# Mutating a nanobody against sporulation protein YqfC

The target was sporulation protein YqfC from Candidatus Faecivivens, or possibly one domain of it.

Target sequence: MAKKSNGFWDELKISMTAPFQVWENGVIYTERCSAVLDIGEGYLRFKLGKIPCTIWGSGLEILSYQDNRLLARGEVERIDFG

Starting nanobody, numbered sequentially along the chain: QVQLVETGGGLVQAGGSLRLSCAASGRMSDLNLIAWFRQAPGTEREFVALIILTDITRYADSVKGRFVISRDNDKNMAYLQMNSLKSEDTAIYYCGASSTVRSRGLGRESAYDYWGQGTQVTVSS

Backbone model:
Amino acid sequence: MAKKSNGFWDELKISMTAPFQVWENGVIYTERCSAVLDIGEGYLRFKLGKIPCTIWGSGLEILSYQDNRLLARGEVERIDFG
Amino acid sequence: QVQLVETGGGLVQAGGSLRLSCAASGRMSDLNLIAWFRQAPGTEREFVALIILTDITRYADSVKGRFVISRDNDKNMAYLQMNSLKSEDTAIYYCGASSTVRSRGLGRESAYDYWGQGTQVTVSS
């Protein structure tokens, strides 16, 4: 059974289709934001499910947060998980 | 359109406590940033405390440990519990709010789109 091959591609597919989006126009969107942890100089910290996530950048701004939906914008420079 | 109204100010002796209230006319849950500022005569409006979303709070160093900001979205209210009051806390206190939250400048008036009329707090020695 090619479960190993399917698991590899499933892992890539899951990673490539994760519900966290960053658009070239600076929009940041996810429907899996379980908590917003902080926003400060050059960063926005939140939880994607159970995983802490930090967006580093400039001009970051939370536009809305409701029902696990985080909408933000800014010039994203780096994204850290964990 | 959101209107904010502060209540709870008054005259209090040093060491005493007051609780300020900020009532919103619209849905408080749409206000992701709420803050209290104060202004003494002859000074600029200065930051006191803020709450981002439901539970991320920040305080000016001068009030840390004495003041507590909170909000109750079901009642469309935000609060400032002021304890261990000092004469230097005498000021007009203003409630400010914004639907969005910038990552910088939250201690500045320009970060807030809506303001109340203010409520006077006077601390006597």

Every structure and outcome described here was computed, and none rests on a binding measurement.

## CDR2 and its neighbors in CDR3

Candidate 1 combined Ile56Phe in CDR2 with Val101Leu in CDR3, and was a far poorer predicted binder than the starting design, the first incumbent. Nanobody Ile56 had rested against target Val36 and Leu37, while Val101 had packed on target Ile62 and shared a backbone hydrogen bond with it. The candidate could not be placed reliably on the target. Both mutations added bulk and removed β-branching, which favors an extended backbone, so either might have spoiled the fit.

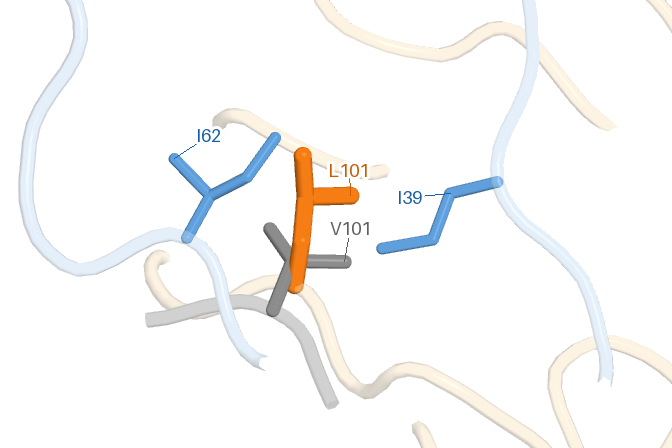
Val101Leu beside target Ile39 and Ile62, with the old side chain in gray, the new one in orange and target residues in blue. The close-ups each come from a single predicted structure, whose polar contacts are dashed; the text counts only contacts that most of the models share.

Candidate 2 carried Ile52Val and Arg58Ala, both in CDR2. The modelled interface deteriorated sharply, leaving no trustworthy pose. In the incumbent, Ile52 touched target Ile39, and Arg58 formed a salt bridge with target Asp38 and a hydrogen bond to the Ile39 backbone. Valine shortens the hydrophobic reach and alanine removes the charge, so the pair plausibly loosened the hold on this target strand.

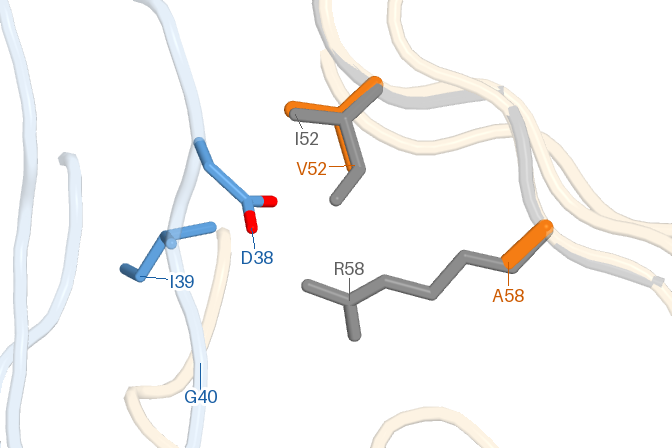
Arg58Ala and Ile52Val, laid onto the incumbent's pose, near target Asp38, Ile39 and Gly40.

## CDR3 along target residues 39–42 and 60–63

In candidate 3, Val101Leu was paired with Ser103Arg, a combination expected to reduce affinity greatly. Nanobody Ser103 had nestled against target Ile39 and Leu60, with backbone hydrogen bonds to target Glu41 and Leu60 and a further bond from its hydroxyl to the Leu60 backbone. No convincing complex emerged. Arginine would struggle to reproduce such short-range bonding, although Leu101 may have contributed too.

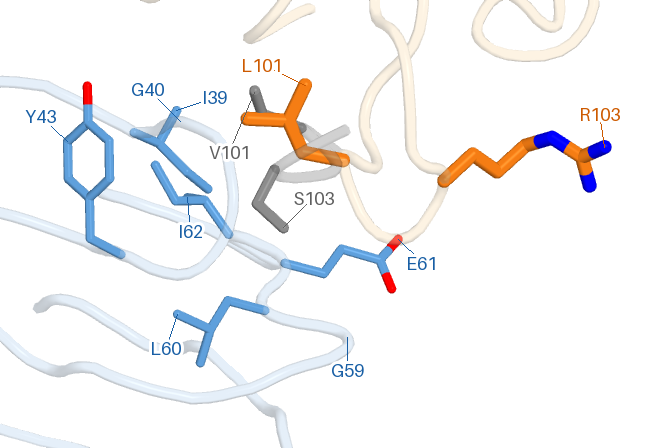
Ser103Arg and Val101Leu, superimposed on the incumbent's pose, with target Ile39, Leu60 and Ile62.

Arg102Tyr and Ser103Gln made up candidate 4, a much poorer predicted binder. Nanobody Arg102 had lain against target Glu61, so tyrosine removed a positive charge beside an acid. Glutamine kept position 103 polar but moved its hydrogen-bonding group farther from the backbone. The pose became uncertain, and the two effects could not be separated.

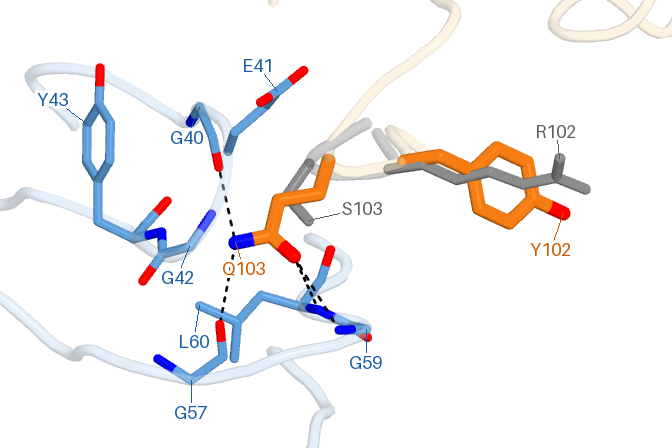
Ser103Gln and Arg102Tyr near target Gly40, Glu41, Gly59 and Leu60.

With Ser103Arg and Arg104Thr, candidate 5, the modelled interface deteriorated severely. Nanobody Arg104 had leaned on target Glu41. The mutations in effect shifted an arginine back one position, preserving the net charge, yet no dependable pose was found. Charge alone was apparently not enough to hold this loop in place.

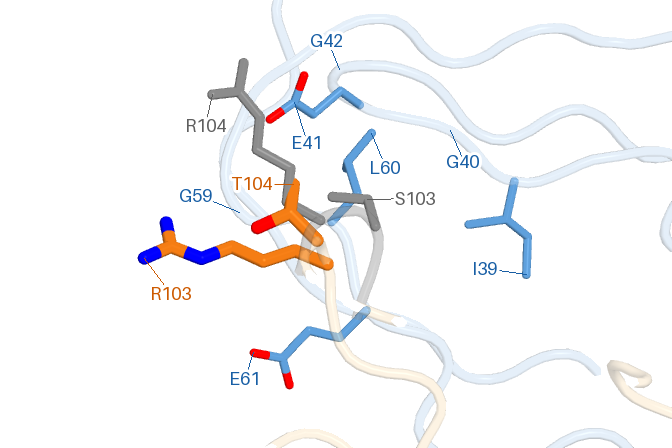
Ser103Arg and Arg104Thr with target Ile39, Glu41, Leu60 and Glu61.

Candidate 6 joined Asn32Asp in CDR1 to Ser103Asn and was expected to lose a great deal of affinity. Nanobody Asn32 had only grazed target Leu63, Ser64 and Tyr65, and aspartate brought a charge with no obvious partner among them. Asparagine at 103, though fairly small, is still bulkier than serine. Either could explain why the binding mode was left unresolved.

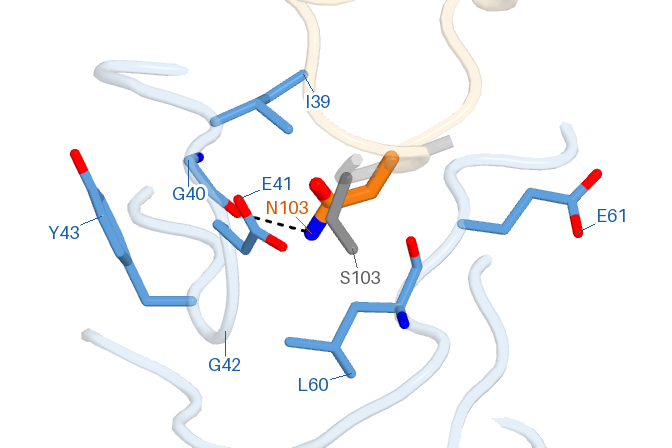
Ser103Asn among target Ile39, Gly40, Glu41 and Leu60.

Candidate 7, Arg102Thr with Ser103Arg, was also a far poorer predicted binder. This time the arginine moved forward one position, giving up the side chain that had met target Glu61 and displacing the serine bonded to target Leu60. Like the other Arg103 candidates, it had no credible pose, although that mutation was never tested alone.

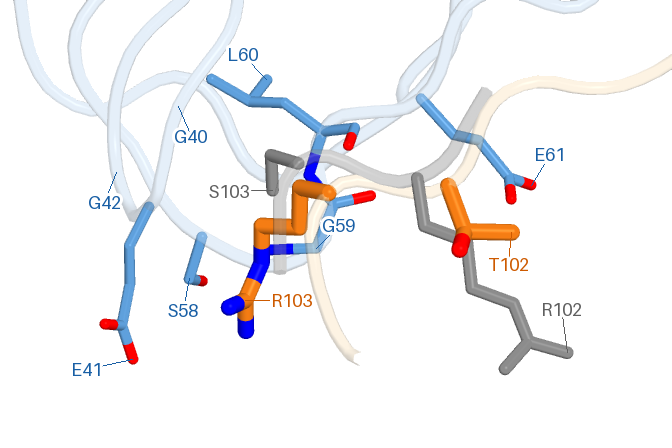
Ser103Arg and Arg102Thr beside target Glu41, Gly59, Leu60 and Glu61.

## Position 56 and the middle of CDR3

Ile56Arg and Arg102Ile went into candidate 8, whose modelled interface deteriorated drastically. A charged group now replaced the isoleucine that had covered hydrophobic target Val36 and Leu37, and a hydrophobic group replaced the arginine next to acidic target Glu61. Both looked like chemical mismatches, but without a reliable pose neither could be singled out.

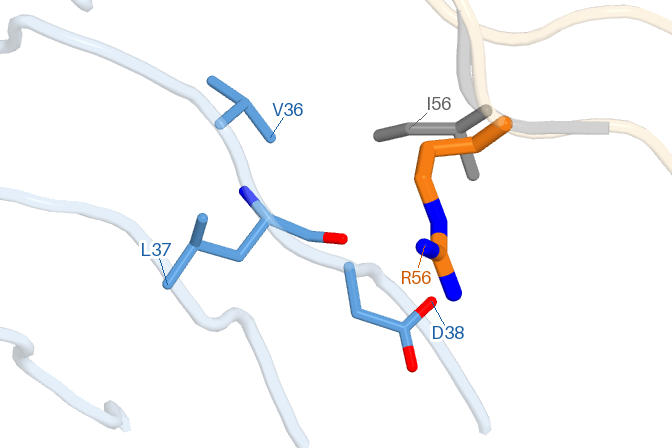
Ile56Arg next to target Val36, Leu37 and Asp38.

Candidate 9 carried Ser103His alone and was a poorer predicted binder. Histidine kept the packing on target Ile39 and Leu60 and the backbone pairing with Leu60. It also touched target Glu41 and Gly59 and hydrogen-bonded to the backbones of target Gly40 and Gly42. However, the side-chain bond to Leu60 and the backbone bond with Glu41 disappeared. A larger residue could therefore be accommodated, but its new contacts seemingly did not repay the loss of serine's compact bonding.

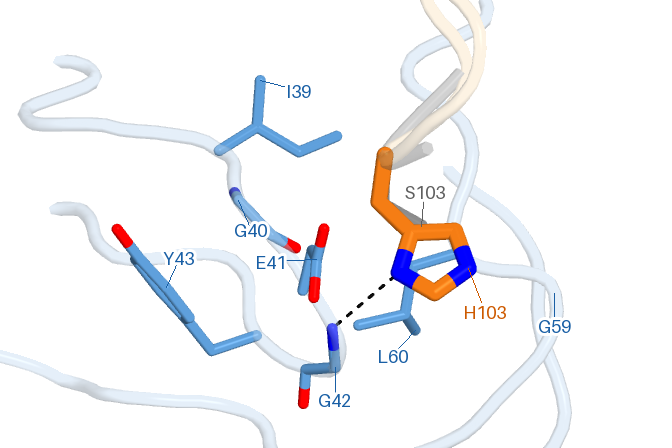
Ser103His with target Ile39, Gly40, Glu41, Gly42, Gly59 and Leu60.

## CDR1 beside target residues 62–65

Candidate 10 carried Asn32Leu alone and was a better predicted binder. Where asparagine had merely brushed target residues 63–65, leucine packed against target Ile62 and Ser64. Covering the hydrophobic Ile62 with a nonpolar side chain probably supplied the gain, which came even though nanobody Ile52 lost contact with target Ile39. This candidate became the incumbent.

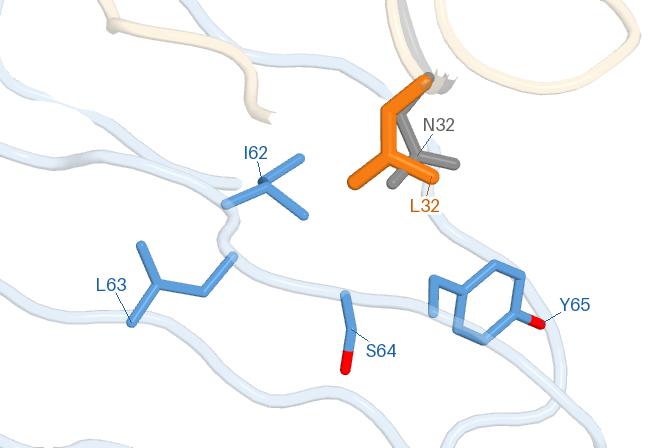
Asn32Leu facing target Ile62, Leu63, Ser64 and Tyr65.

## The CDR2 face and position 100

Ile56Tyr and Arg58Met, introduced together in candidate 11, were expected to reduce affinity steeply. Methionine resembles arginine in its long, flexible shape but cannot form the salt bridge with target Asp38. Tyrosine put a broad ring where isoleucine had fitted against target Val36 and Leu37. The model settled on no firm pose, as in earlier candidates that enlarged residue 56 or neutralized residue 58.

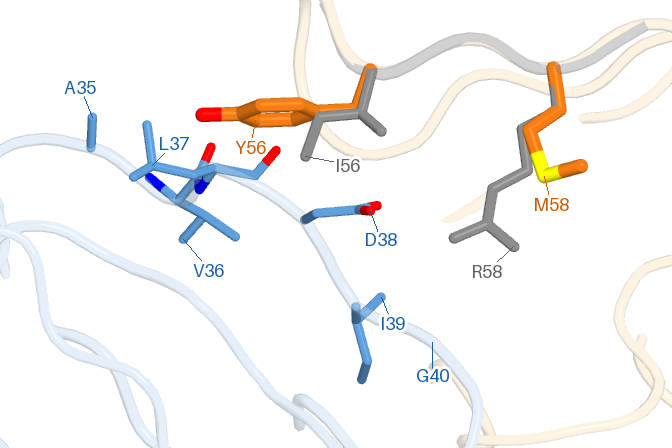
Ile56Tyr and Arg58Met, overlaid on the incumbent's pose, near target Val36, Leu37, Asp38 and Ile39.

Candidate 12 combined Arg58Lys with Thr100Ile in CDR3, and the modelled interface improved. Lysine preserved both the salt bridge with target Asp38 and the hydrogen bond to the target Ile39 backbone. Isoleucine gave up threonine's hydrogen bond and packing with target Glu61 but stayed against target Leu63, a natural hydrophobic partner. Elsewhere in the nanobody, Ile52 regained target Ile39, Val101 reached it too, and Ser103 packed on target Gly40. The loops seemed to seat more snugly, though neither mutation could take sole credit. Both were carried into the new incumbent.

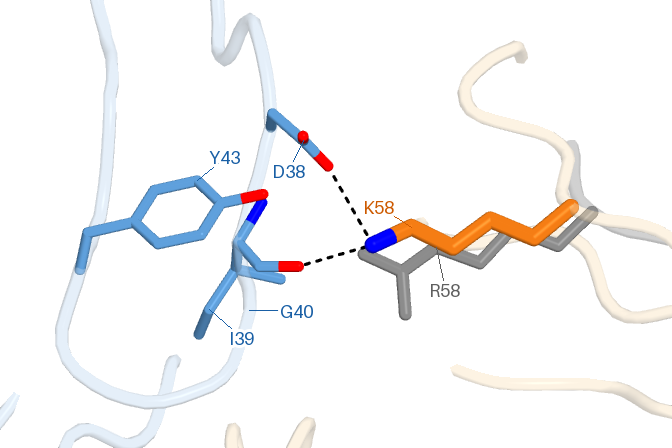
Arg58Lys with target Asp38, Ile39, Gly40 and Tyr43.

Leu53Val in CDR2 and Ile100Tyr gave candidate 13, a much poorer predicted binder. Valine still touched target Val36 and Tyr65, as leucine had, and tyrosine still lay on target Leu63. The only contact lost was between nanobody Ser103 and target Gly40, which hardly explained so large a drop. The shorter valine or the bulkier ring may have met the same partners less closely.

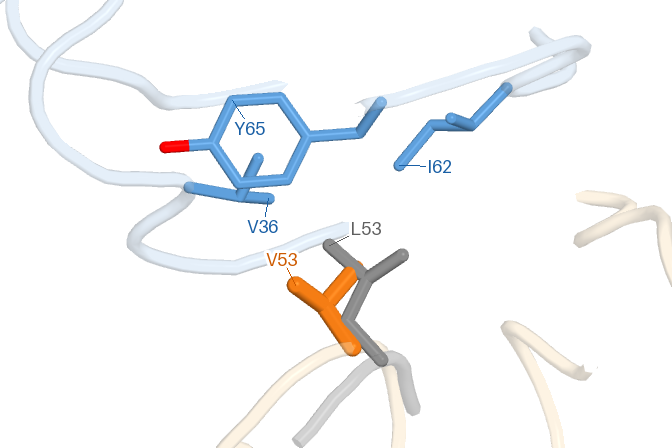
Leu53Val near target Val36, Ile62 and Tyr65.

## CDR1 and CDR3 residues 100–109

Candidate 14, with Leu32Tyr and Gly105Arg, left the predicted affinity about the same. Tyrosine traded leucine's contact with target Ile62 for packing on target Leu63 and Ser64, plus hydrogen bonds to Ser64 and the target Tyr65 backbone. Gly105 had skimmed target Glu41, but arginine found no lasting partner. Nanobody Ile100 gained contact with target Glu61, while Ser103 stopped packing on target Leu60. Gains and losses may have cancelled, and the incumbent was retained.

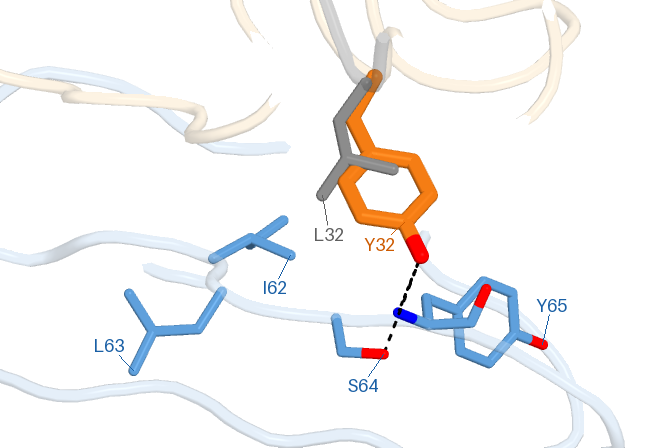
Leu32Tyr alongside target Ile62, Leu63, Ser64 and Tyr65.

In candidate 15, Arg102Tyr accompanied Ser103Val, and the modelled interface deteriorated badly, with no well-defined pose. Valine is only a little larger than serine, but it is branched and has no hydroxyl to offer the target Leu60 backbone. Tyrosine again removed the positive charge beside target Glu61, so the cause remained ambiguous.

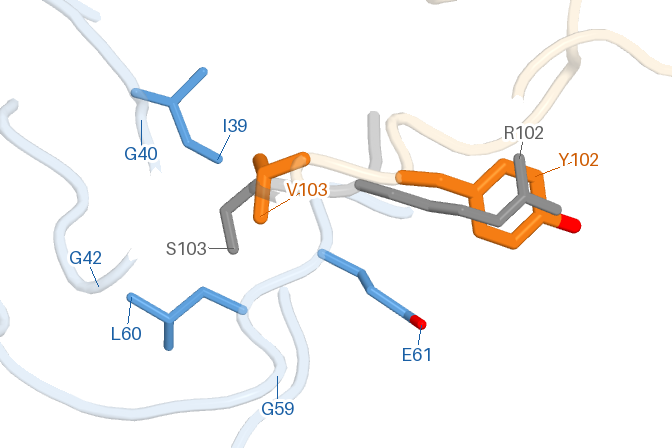
Ser103Val and Arg102Tyr near target Ile39, Gly40, Leu60 and Glu61.

Gly107Tyr and Glu109Pro, farther along CDR3, formed candidate 16 and were expected to enhance affinity. Neither position touched the target consistently before or after, so contacts did not explain the result. Replacing a glycine and adding a proline may have stiffened the loop, and dropping a negative charge may have suited a site bearing several acids. The candidate took over as incumbent with both mutations.

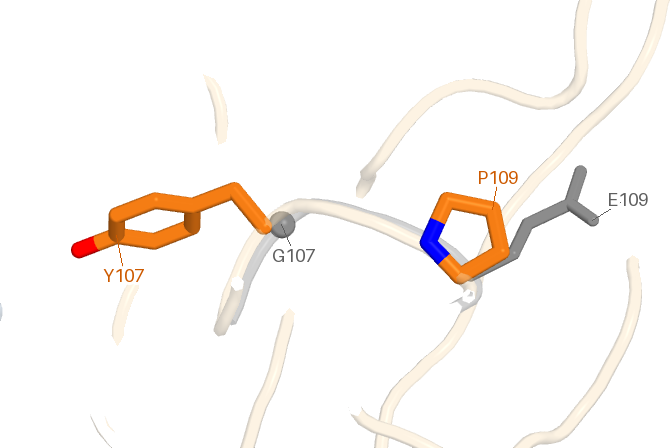
Gly107Tyr and Glu109Pro, with no target residue close enough to be drawn.

Candidate 17 restored two starting residues through Ile100Thr and Tyr107Gly, and was a far poorer predicted binder. Threonine recovered its hydrogen bond and packing with target Glu61 and kept target Leu63, while position 107 still made no steady contact. Nanobody Leu32 picked up target Ser64, and Ser103 regained a backbone bond with target Glu41 that the incumbent lacked. However, Val101 lost target Ile39 and Ser103 lost target Gly40. The extra hydrogen bonds apparently could not offset looser packing or a more flexible loop, though the two reversions were not tested separately.

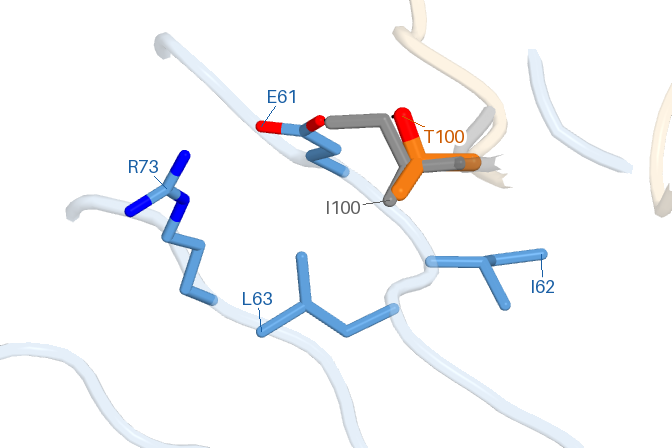
Ile100Thr beside target Glu61, Ile62, Leu63 and Arg73.

Val101Gln and Ser103Leu, in candidate 18, were expected to reduce affinity heavily. Glutamine put a polar amide where valine had packed on target Ile39 and Ile62. Leucine replaced the hydroxyl bonded to the target Leu60 backbone with nonpolar bulk. No reliable pose remained, and the incumbent stood.

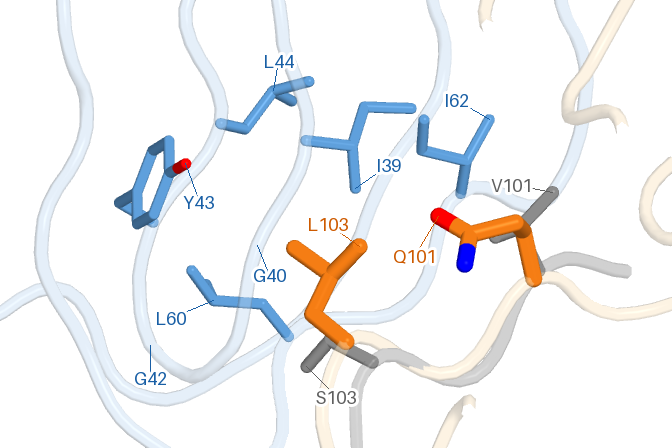
Ser103Leu and Val101Gln among target Ile39, Gly40, Leu60 and Ile62.

## The resulting interface

The best design was candidate 16, which carried Asn32Leu, Arg58Lys, Thr100Ile, Gly107Tyr and Glu109Pro. It was a far better predicted binder than the starting nanobody, and its interface was modelled with confidence.

Final sequence: QVQLVETGGGLVQAGGSLRLSCAASGRMSDLLLIAWFRQAPGTEREFVALIILTDITKYADSVKGRFVISRDNDKNMAYLQMNSLKSEDTAIYYCGASSIVRSRGLYRPSAYDYWGQGTQVTVSS

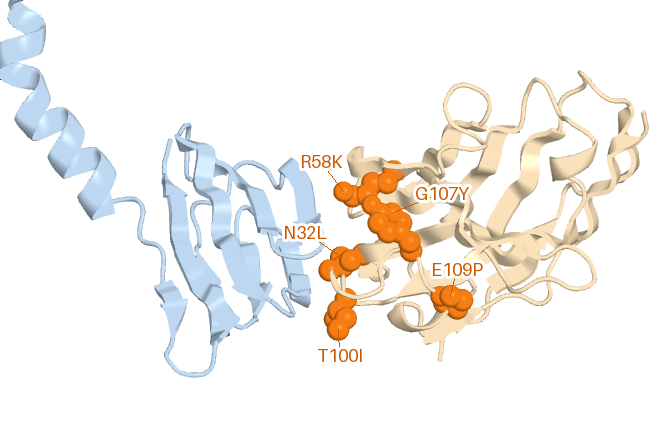
The whole final complex, with the target in pale blue, the nanobody in pale orange and side chains that differ from the start as orange spheres.

The predictions favored a CDR3 that paired its backbone with target Leu60 and Ile62 through nanobody Ser103 and Val101. Position 103 did best as a small hydroxyl-bearing residue, and position 101 as a compact, branched hydrophobe touching target Ile39 and Ile62. Around them, the preferred design had Ile100 on target Leu63, Arg102 beside target Glu61 and Leu32 on target Ile62. Tyrosine at 32 appeared tolerable in the one pairing tried.

In CDR2, the predictions favored aliphatic side chains, with Ile52 on target Ile39, Leu53 on target Val36 and Tyr65, and Ile56 on target residues 36–38. A positive charge at 58, lysine or arginine, served target Asp38. Away from the contact surface, Tyr107 and Pro109 were favored as a pair.

The predictions weighed against enlarging Ser103, replacing Val101 or Arg102, putting aromatic or charged bulk at 56, neutralizing 58, and combining valine at 53 with tyrosine at 100. Of these warnings, only the one at 103 was supported by a lone mutation, and the rest came from pairs. Overall, the models favored close hydrophobic packing around the paired backbones, and added hydrogen bonds did not by themselves make a better predicted binder.